# Designing a minibinder against desulfoferrodoxin

How can a small protein grip a surface where charged side chains sit right beside greasy ones? This site on the bacterial protein desulfoferrodoxin is built largely from loops, which mix carboxylates, lysines, isoleucines and cysteines. A binder has to cover the nonpolar groups while offering partners to any polar groups it takes away from water.

Target sequence: MNKKNDIFQCDICGSLVSVMKGGKGVLQCCGEKMIFLKPKTGDPASEKHIPFVADEKNGCFSVRTGKHLHPSVKAHYIGFIDAVFKNYVFRKFFYPGQRPEFYFEGIKRPVKFRSYCLIHGVFEYDV

Starting binder, 93 residues: NEYVAEEDLSDPQREKRIRRIIERIFELLKRGEGERVSEAALVRLIRKAKKFPKLMALFKRLLKENPGEVAALLRREIEKYGYVEELEAEEAQ

Modelled complex:
């Protein structure tokens, strides 16, 4: 069963979808089942992929991917960082050449930050 | 389970899925629809396939039949991972 905010990806064209309302159907693209990008919490060895909160004050979060900044080249970059909390998803998209960092405002705890690497999938950090 | 994350699949299930994706991509290339194939998807696929020697062999065979930009990217990444595989195999002995 797919769930709200789950991220699915096509293994062929790279189409990325976020579930807005869960359901029991099978998501397909390019004639194949889409793959669920299960969020990873990683370990210290994944210091380039886990969302890193560099600063927090009054609902404002300075977030980057990761503790050591991830590369940003055409075949290997962070496509988004988002903040998922109760009634909201705030998502900043990035493109090759852009540093994967953003200053989120209006965030309420508990919040889940996620980052998406085109090669390595989705990673998350709960605050 | 239809919604099991790829990481939760058994090795045979994972190999079967990856093979199917490889075959689908080369089918698209034969139709002249290679522009539908994401460069990042190809890199991910090679990264996943490197664990399975039969899949890497399949890639190499299919590349001889499909010149072009997508094949060039695939060839470059296969050469990269092929070198790593040789080193890892020697160290495992």

The starting binder meets the target through its N-terminal loop, its first two helices and the loop between them. Each mutant is made from the best design so far and compared with it. All structures and binding effects described here are predicted by computation, and none has been measured.

## 1. G34L/F59I

What happens when binder loop residue G34 becomes leucine and F59, in helix 3, becomes isoleucine? Neither has a steady contact with the target.

The mutant ranks level with the starting design and is not kept. Both new residues stay off the interface. Elsewhere, binder R44 gains a salt bridge to target D11, while binder E6 leaves target I35 and approaches the like charge of D11, changes that may offset each other.

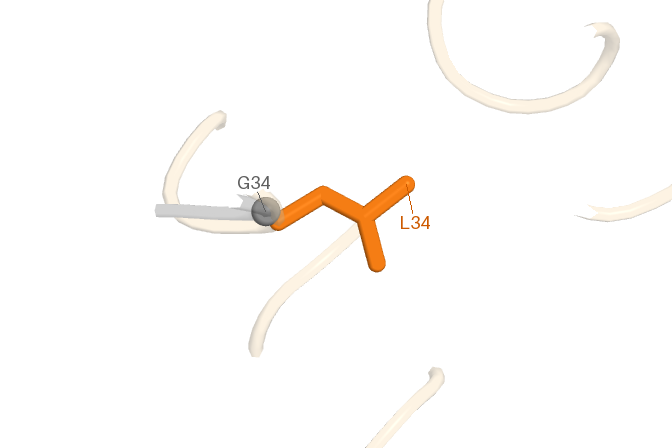
G34L is shown with the old residue gray and the new one orange; target residues, blue in close-ups, are too distant to appear here. Throughout, dashed lines are the polar contacts of just the one model drawn; only those that persist from model to model count as bonds in the text.

## 2. F59I/L74R

Does F59I behave differently alongside L74R in helix 4? Again, neither original residue makes lasting contact with the target.

Predicted binding is essentially unchanged, so the starting design stays. Neither new side chain engages the target, which probably explains why even an added charge matters little.

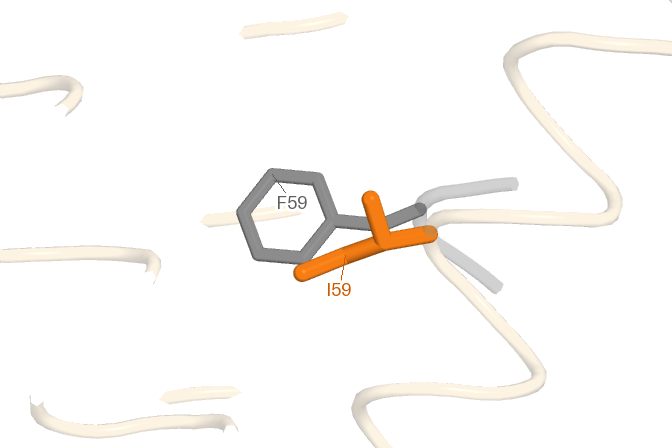
F59I is shown, with no target residue near enough to draw.

## 3. L28Q/S38K

Can the binder use glutamine at L28 in helix 1 and lysine at S38 in the following loop? L28 only grazes target I12, whereas S38 forms a backbone-to-backbone hydrogen bond with I12 and rests against target C13.

This mutant scores far below the starting design. Q28 still grazes I12, but K38 loses the hydrogen bond and close packing, and binder A41 loses its contact with I12. The loop appears to be unseated, though either edit could be responsible.

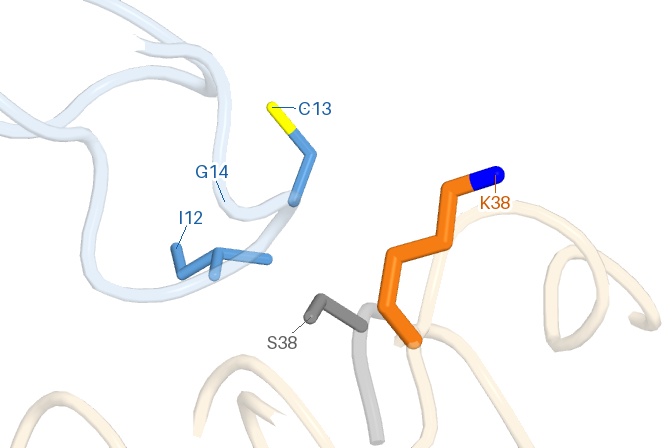
S38K is shown beside target I12, C13 and G14.

## 4. R36V/S38L

What if S38, bonded to target I12, becomes leucine while R36 becomes valine? R36 lies in the same binder loop and brushes target I12, C13 and C30.

The pair is computed to be unfavorable. Yet L38 keeps the backbone bond and the contact with C13, and V36 brushes the same residues as before. The contacts do not explain the loss.

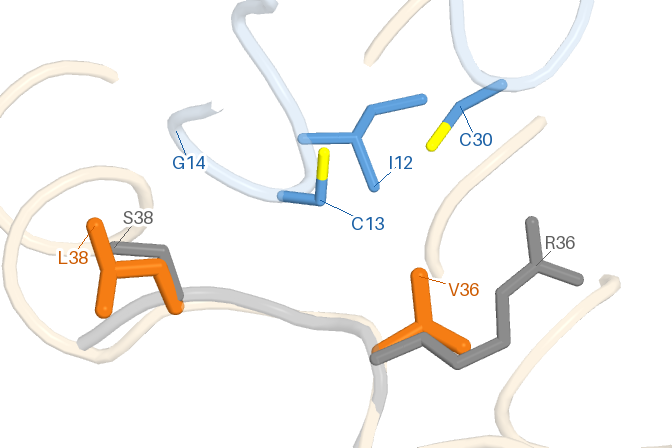
S38L and R36V appear with target I12, C13, G14 and C30.

## 5. E2Y/R44S

How does the binder respond to tyrosine at position 2 and serine at 44? E2, in the N-terminal loop, skims target V26 and K33. R44, in helix 2, hydrogen-bonds to the backbone of target L118 and lies against I119.

The mutant is predicted to bind worse. Y2 only skims target M1 and K24. S44 loses the hydrogen bond and hardly reaches I119, and binder A40 comes off L118. Serine is plausibly too short here, although its effect is not isolated.

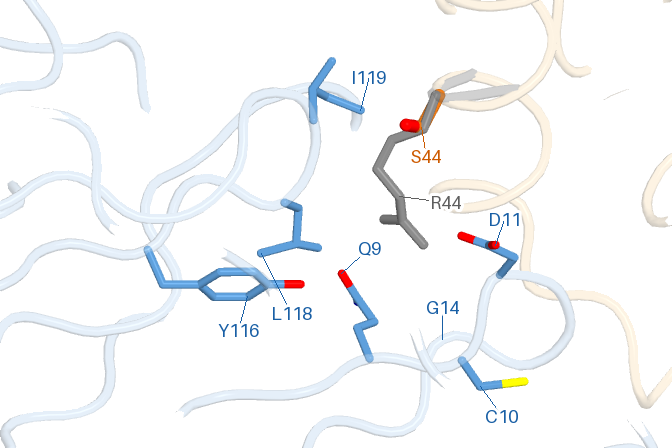
R44S is shown with target residues including D11, L118 and I119.

## 6. A40I/R44F

Would a more hydrophobic helix 2 suit the target's L118 and I119? Binder A40 touches L118, while R44 bonds to that residue's backbone and touches I119.

The mutant ranks lower. I40 and F44 preserve the nonpolar contacts, but phenylalanine cannot donate arginine's hydrogen bond, and binder V43 loses contact with I119. The added bulk does not seem to repay these losses.

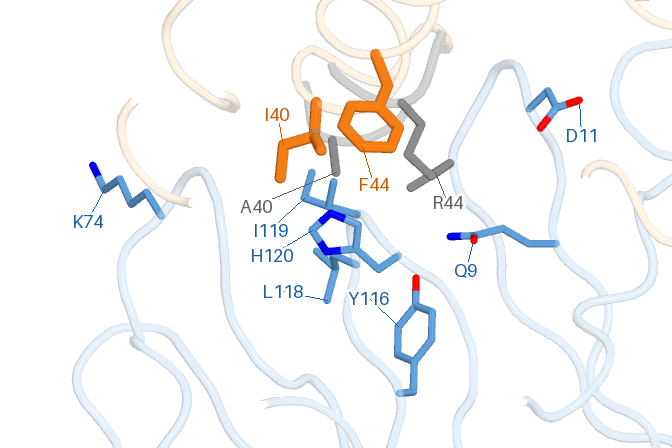
R44F and A40I are drawn near target Y116, L118, I119 and H120.

## 7. L28P/R44L

What follows from proline at binder position 28 and leucine at 44? L28 has only a glancing contact with target I12, and R44 engages target L118 and I119.

The result scores far below the starting design, and the binder cannot be placed reliably on the target. Proline lacks the backbone NH that a helix needs, so disruption of helix 1 is a reasonable suspicion, perhaps compounded by the loss of arginine.

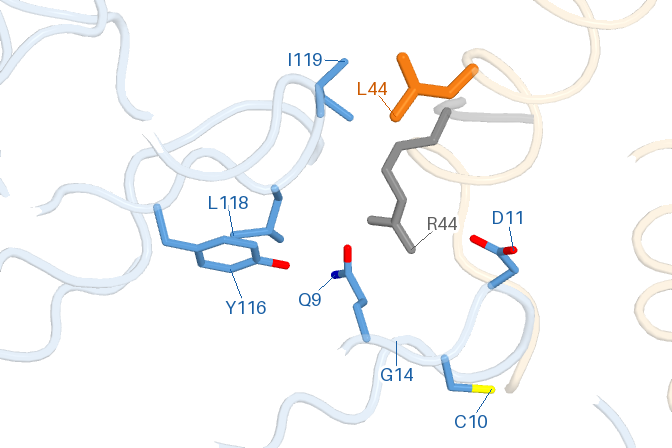
R44L is overlaid on the earlier design's pose, near target D11, L118 and I119.

## 8. I21W/R44K

Is there room for tryptophan at binder I21, with lysine replacing R44? I21, in helix 1, sits against target D11 and E32, and R44 bonds to the target's L118 backbone.

These edits are computed to be strongly unfavorable. W21 bonds to the D11 backbone but leaves E32, and K44 bonds to target Q9 instead of L118. Binder R17 also loses its bond to the target's K33 backbone. The large ring may disturb helix 1, but lysine could share the blame.

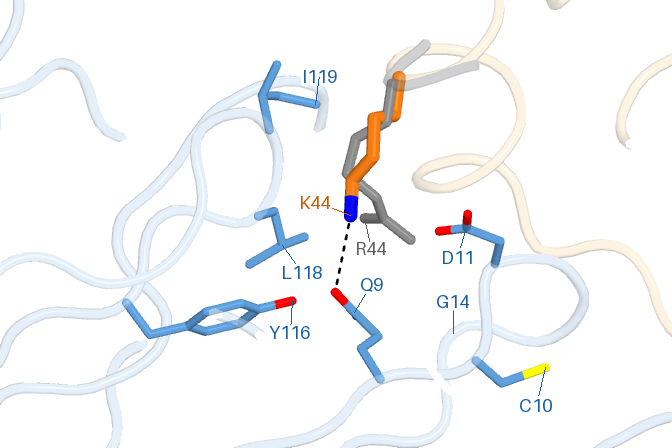
R44K is shown with target residues including Q9, L118 and I119.

## 9. Y3W/R24Y

How do tryptophan at binder Y3 and tyrosine at R24 fare? Y3 nestles among target M1, F8, G25 and V26 and bonds to the backbone from G25 to L27. R24, in helix 1, touches target I12, bonds to the C30 backbone and forms a salt bridge with E32.

Predicted binding is worse. W3 contacts target M1, F8 and F36 without the backbone bonds. Y24 retains the I12 contact and the C30 bond, but has no charge to pair with E32. Either polar loss could contribute.

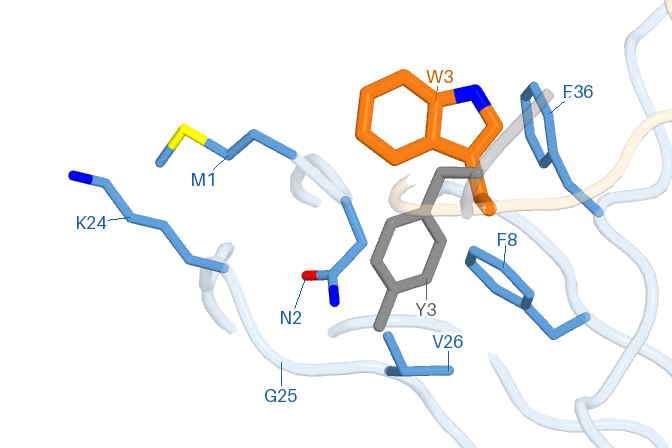
Y3W appears among target M1, F8, G25, V26 and F36.

## 10. I21K/A41Y

Binder I21 lies against the acidic target residues D11 and E32, and A41, in helix 2, touches target I12. What happens when they become lysine and tyrosine?

The mutant ranks far lower, with no trustworthy arrangement of the complex from which to read contacts. Burying lysine may cost more than nearby acids repay, or tyrosine may crowd the interface.

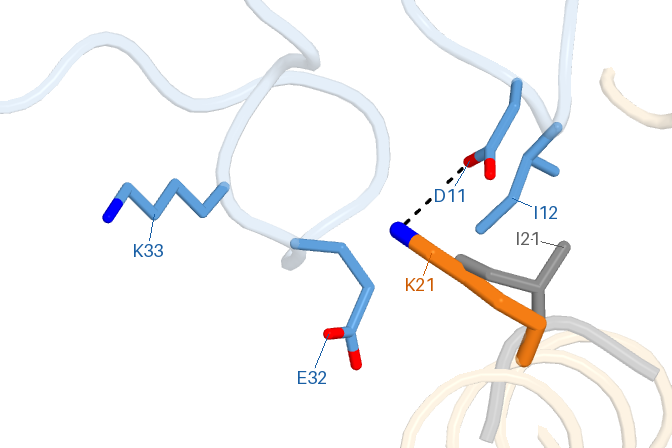
I21K is shown with target D11, I12, E32 and K33.

## 11. R20F/R24L

Can nonpolar side chains stand in for R20 and R24 on helix 1? Both form salt bridges with target E32, and R24 also bonds to the target's C30 backbone.

This mutant is predicted to bind much worse. F20 touches E32 and L24 touches target I12, but both salt bridges and the C30 bond vanish, as does the bond from binder R17 to target K33. Covering a carboxylate while removing its positive partners is the likely penalty.

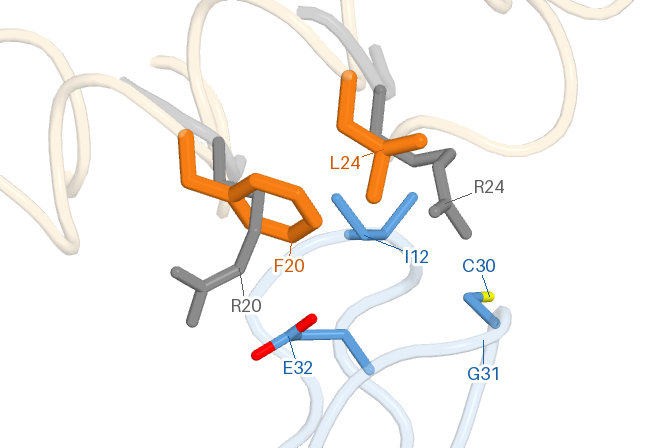
R24L and R20F are drawn beside target I12, C30, G31 and E32.

## 12. Y3L/R36L

What does leucine do at both Y3 and R36? Binder Y3 bonds to the target backbone from G25 to L27, while R36 lightly touches target I12, C13 and C30.

The mutant scores about even with the starting design and is not carried forward. L3 lies against target F8 and F36, and L36 remains peripheral. Tyrosine's hydrogen bonds therefore look dispensable, which suggests that losing them is not the main problem in mutant 9.

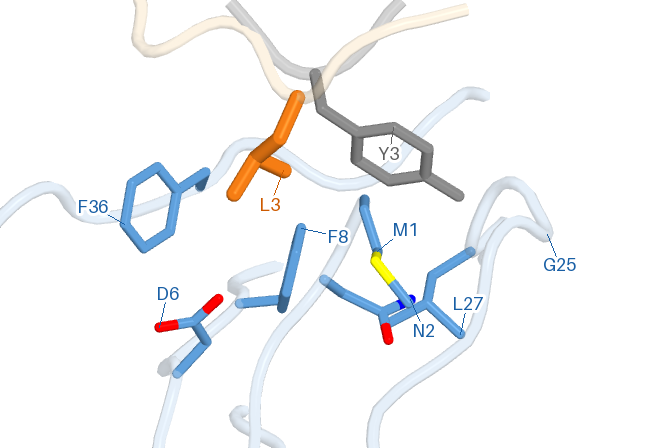
Y3L is shown near target M1, F8, G25, L27 and F36.

## 13. A41F/R44L

How does R44L fare when paired with phenylalanine at A41? The binder's alanine touches target I12, and its arginine engages target L118 and I119.

The pair is computed to be roughly neutral and is not kept. F41 spreads across target Q9, D11, G14 and L118, while L44 keeps only the I119 contact. The ring's new packing may compensate for the missing hydrogen bond and for contacts lost by binder A40 and V43.

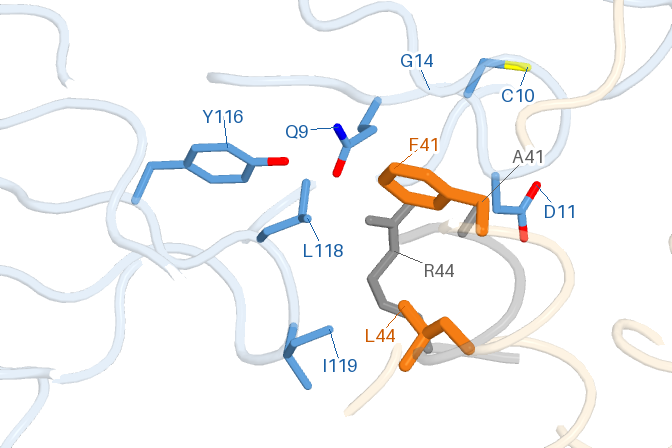
A41F and R44L appear with target Q9, D11, G14, L118 and I119.

## 14. E6Y/K48R

What comes of tyrosine at E6 in the N-terminal loop and arginine at K48 in helix 2? E6 rests on target I35, and K48 forms a salt bridge with target D11.

The mutant ranks higher and becomes the best design so far, so both edits are carried forward. Y6 keeps the I35 contact and adds a hydrogen bond to D11, R48 maintains the salt bridge, and binder E39 gains contact with target A75. Replacing a negative charge near D11 with a hydrogen-bond donor plausibly helps, though arginine may also contribute.

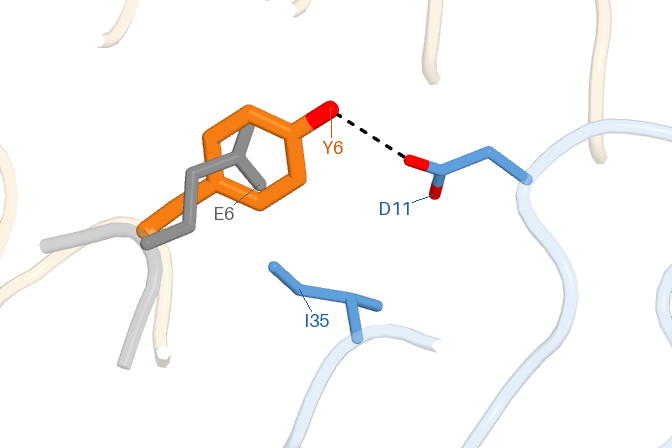
E6Y is shown with target D11 and I35.

## 15. V4I/E77L

Does it matter if binder V4 grows to isoleucine and E77 becomes leucine? V4 shares a backbone hydrogen bond with target F36, while E77, in helix 4, has no steady target contact.

The pair is predicted to bind better, and both edits join the best design so far. I4 keeps the backbone bond and reaches target K33 and I35, although binder I25, E39 and A40 lose contacts. Isoleucine's extra carbon may improve the loop's fit. L77 stays off the interface, but an indirect effect cannot be excluded.

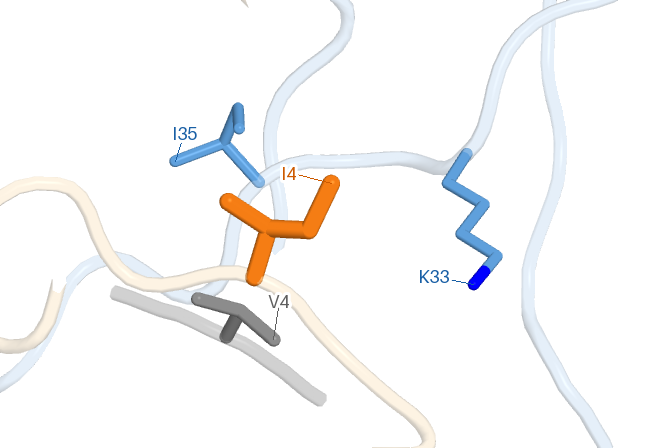
V4I is drawn beside target K33 and I35.

## 16. R36T/A41L

What about threonine at binder R36 with leucine at A41? R36 brushes target I12, C13 and C30, and A41 sits against I12.

The mutant scores far below the best design so far. The binder shifts, L41 meets target G14 instead of I12, and binder Y6 loses its hold on target D11. Size alone is a poor explanation, since phenylalanine is accommodated in mutant 13. Leucine's branched shape, the threonine or the differing neighbors might be responsible.

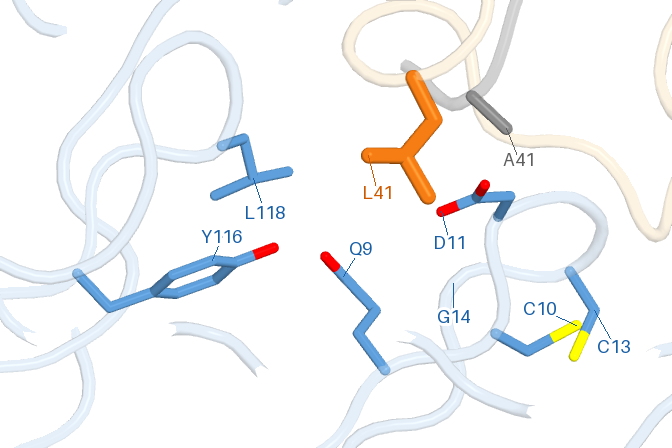
A41L is shown near target D11, C13, G14 and L118.

## 17. Y3W/S38F

Do large aromatic rings suit binder positions 3 and 38? In the best design so far, Y3 contacts target M1, F8 and F36, while S38 bonds to the target's I12 backbone and touches C13.

The combination is computed to be unfavorable. W3 trades F36 for target N2, K24 and G25, and F38 keeps its backbone bond while adding target G14 and L118. Binder I4 loses target K33, but the contacts offer no clear cause.

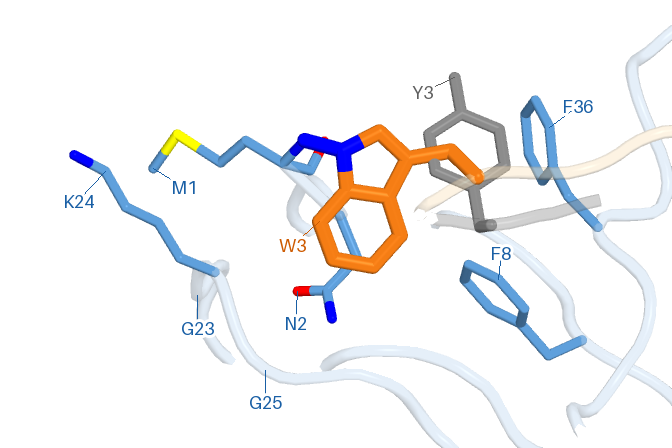
Y3W appears among target M1, N2, F8, K24, G25 and F36.

## 18. Y3F/A41S

What if binder Y3 loses its hydroxyl and A41 gains one? Y3 lies against target M1, F8 and F36, and A41 against target I12.

The ranking hardly moves, and the edits are not kept. F3 contacts target M1, N2 and F8, while S41 hydrogen-bonds to the target backbone at D11, I12 and G14. These bonds may merely replace ones made to water, or the two edits may cancel.

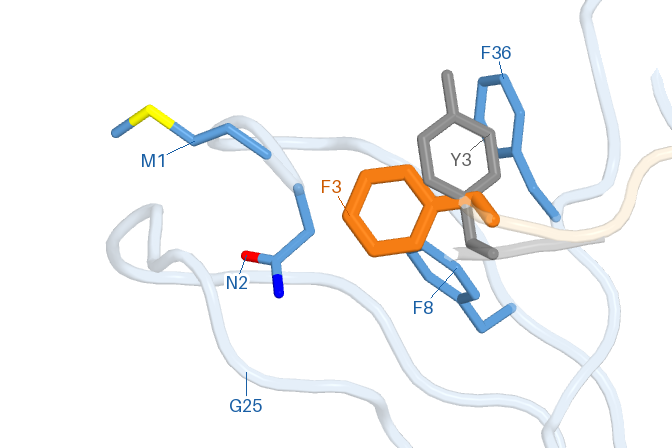
Y3F is shown with target M1, N2, F8, G25 and F36.

## 19. Y6L/Q13E

Can leucine take the place of binder Y6 while Q13, in helix 1, becomes glutamate? Y6 hydrogen-bonds to target D11 and lies against D11 and I35, whereas Q13 makes no lasting target contact.

The mutant is predicted to bind far worse. Neither new residue holds on to the target, and binder I4 loses both its packing and its backbone bond to target F36. Tyrosine probably anchors this stretch of loop, although the added negative charge may also hurt.

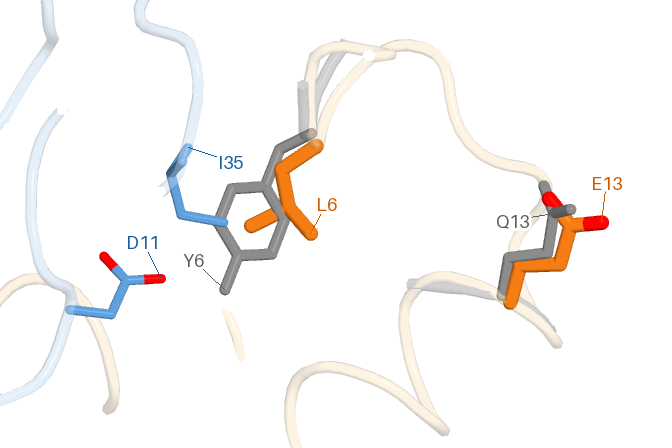
Y6L and Q13E are drawn with target D11 and I35.

## What this target wants from a binder

The best design overall is mutant 15, which carries V4I/E6Y/K48R/E77L, ranks higher than the start and has a confidently predicted interface.

Final sequence: NEYIAYEDLSDPQREKRIRRIIERIFELLKRGEGERVSEAALVRLIRRAKKFPKLMALFKRLLKENPGEVAALLRRLIEKYGYVEELEAEEAQ

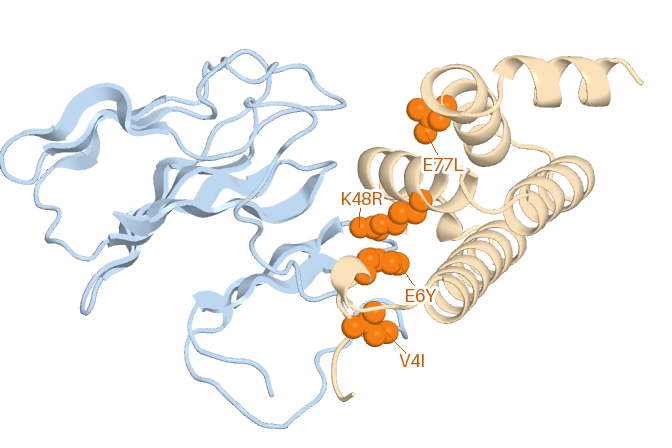
The final complex shows the target in pale blue and the binder in pale orange, with side chains that differ from the start as orange spheres.

The predictions favor positive charges and hydrogen-bond donors around the target's acids. Binder R17 and R48 pair with target D11, and R20 and R24 pair with target E32, while binder I21 lies against both acids. In the binder's N-terminal loop, they favor tyrosine at 6, linking target D11 and I35, and isoleucine at 4, beside target K33 and I35. Each arrives with a second edit, so its individual benefit is an inference. The acidic binder residues E7 and D8 complement target K40 and K38.

Near target I12, the predictions favor keeping the small serine at binder position 38, since every mutant with a larger residue there ranks lower. On helix 2, V43, R44 and R47 cover target I119, and the two arginines bond to the target's L118 backbone and H120, respectively. Binder position 3 accepts tyrosine, phenylalanine or leucine against target F8. Alanine suffices at 41, where replacements give mixed results and no gain.

The computed outcomes argue against stripping the arginines that face target E32, replacing binder Y6 with leucine, putting tryptophan or lysine at 21 or tryptophan at 3, and placing proline or glutamine at 28. These warnings all come from paired edits. Overall, the predictions favor snug packing that leaves the target's charged and backbone groups with suitable partners.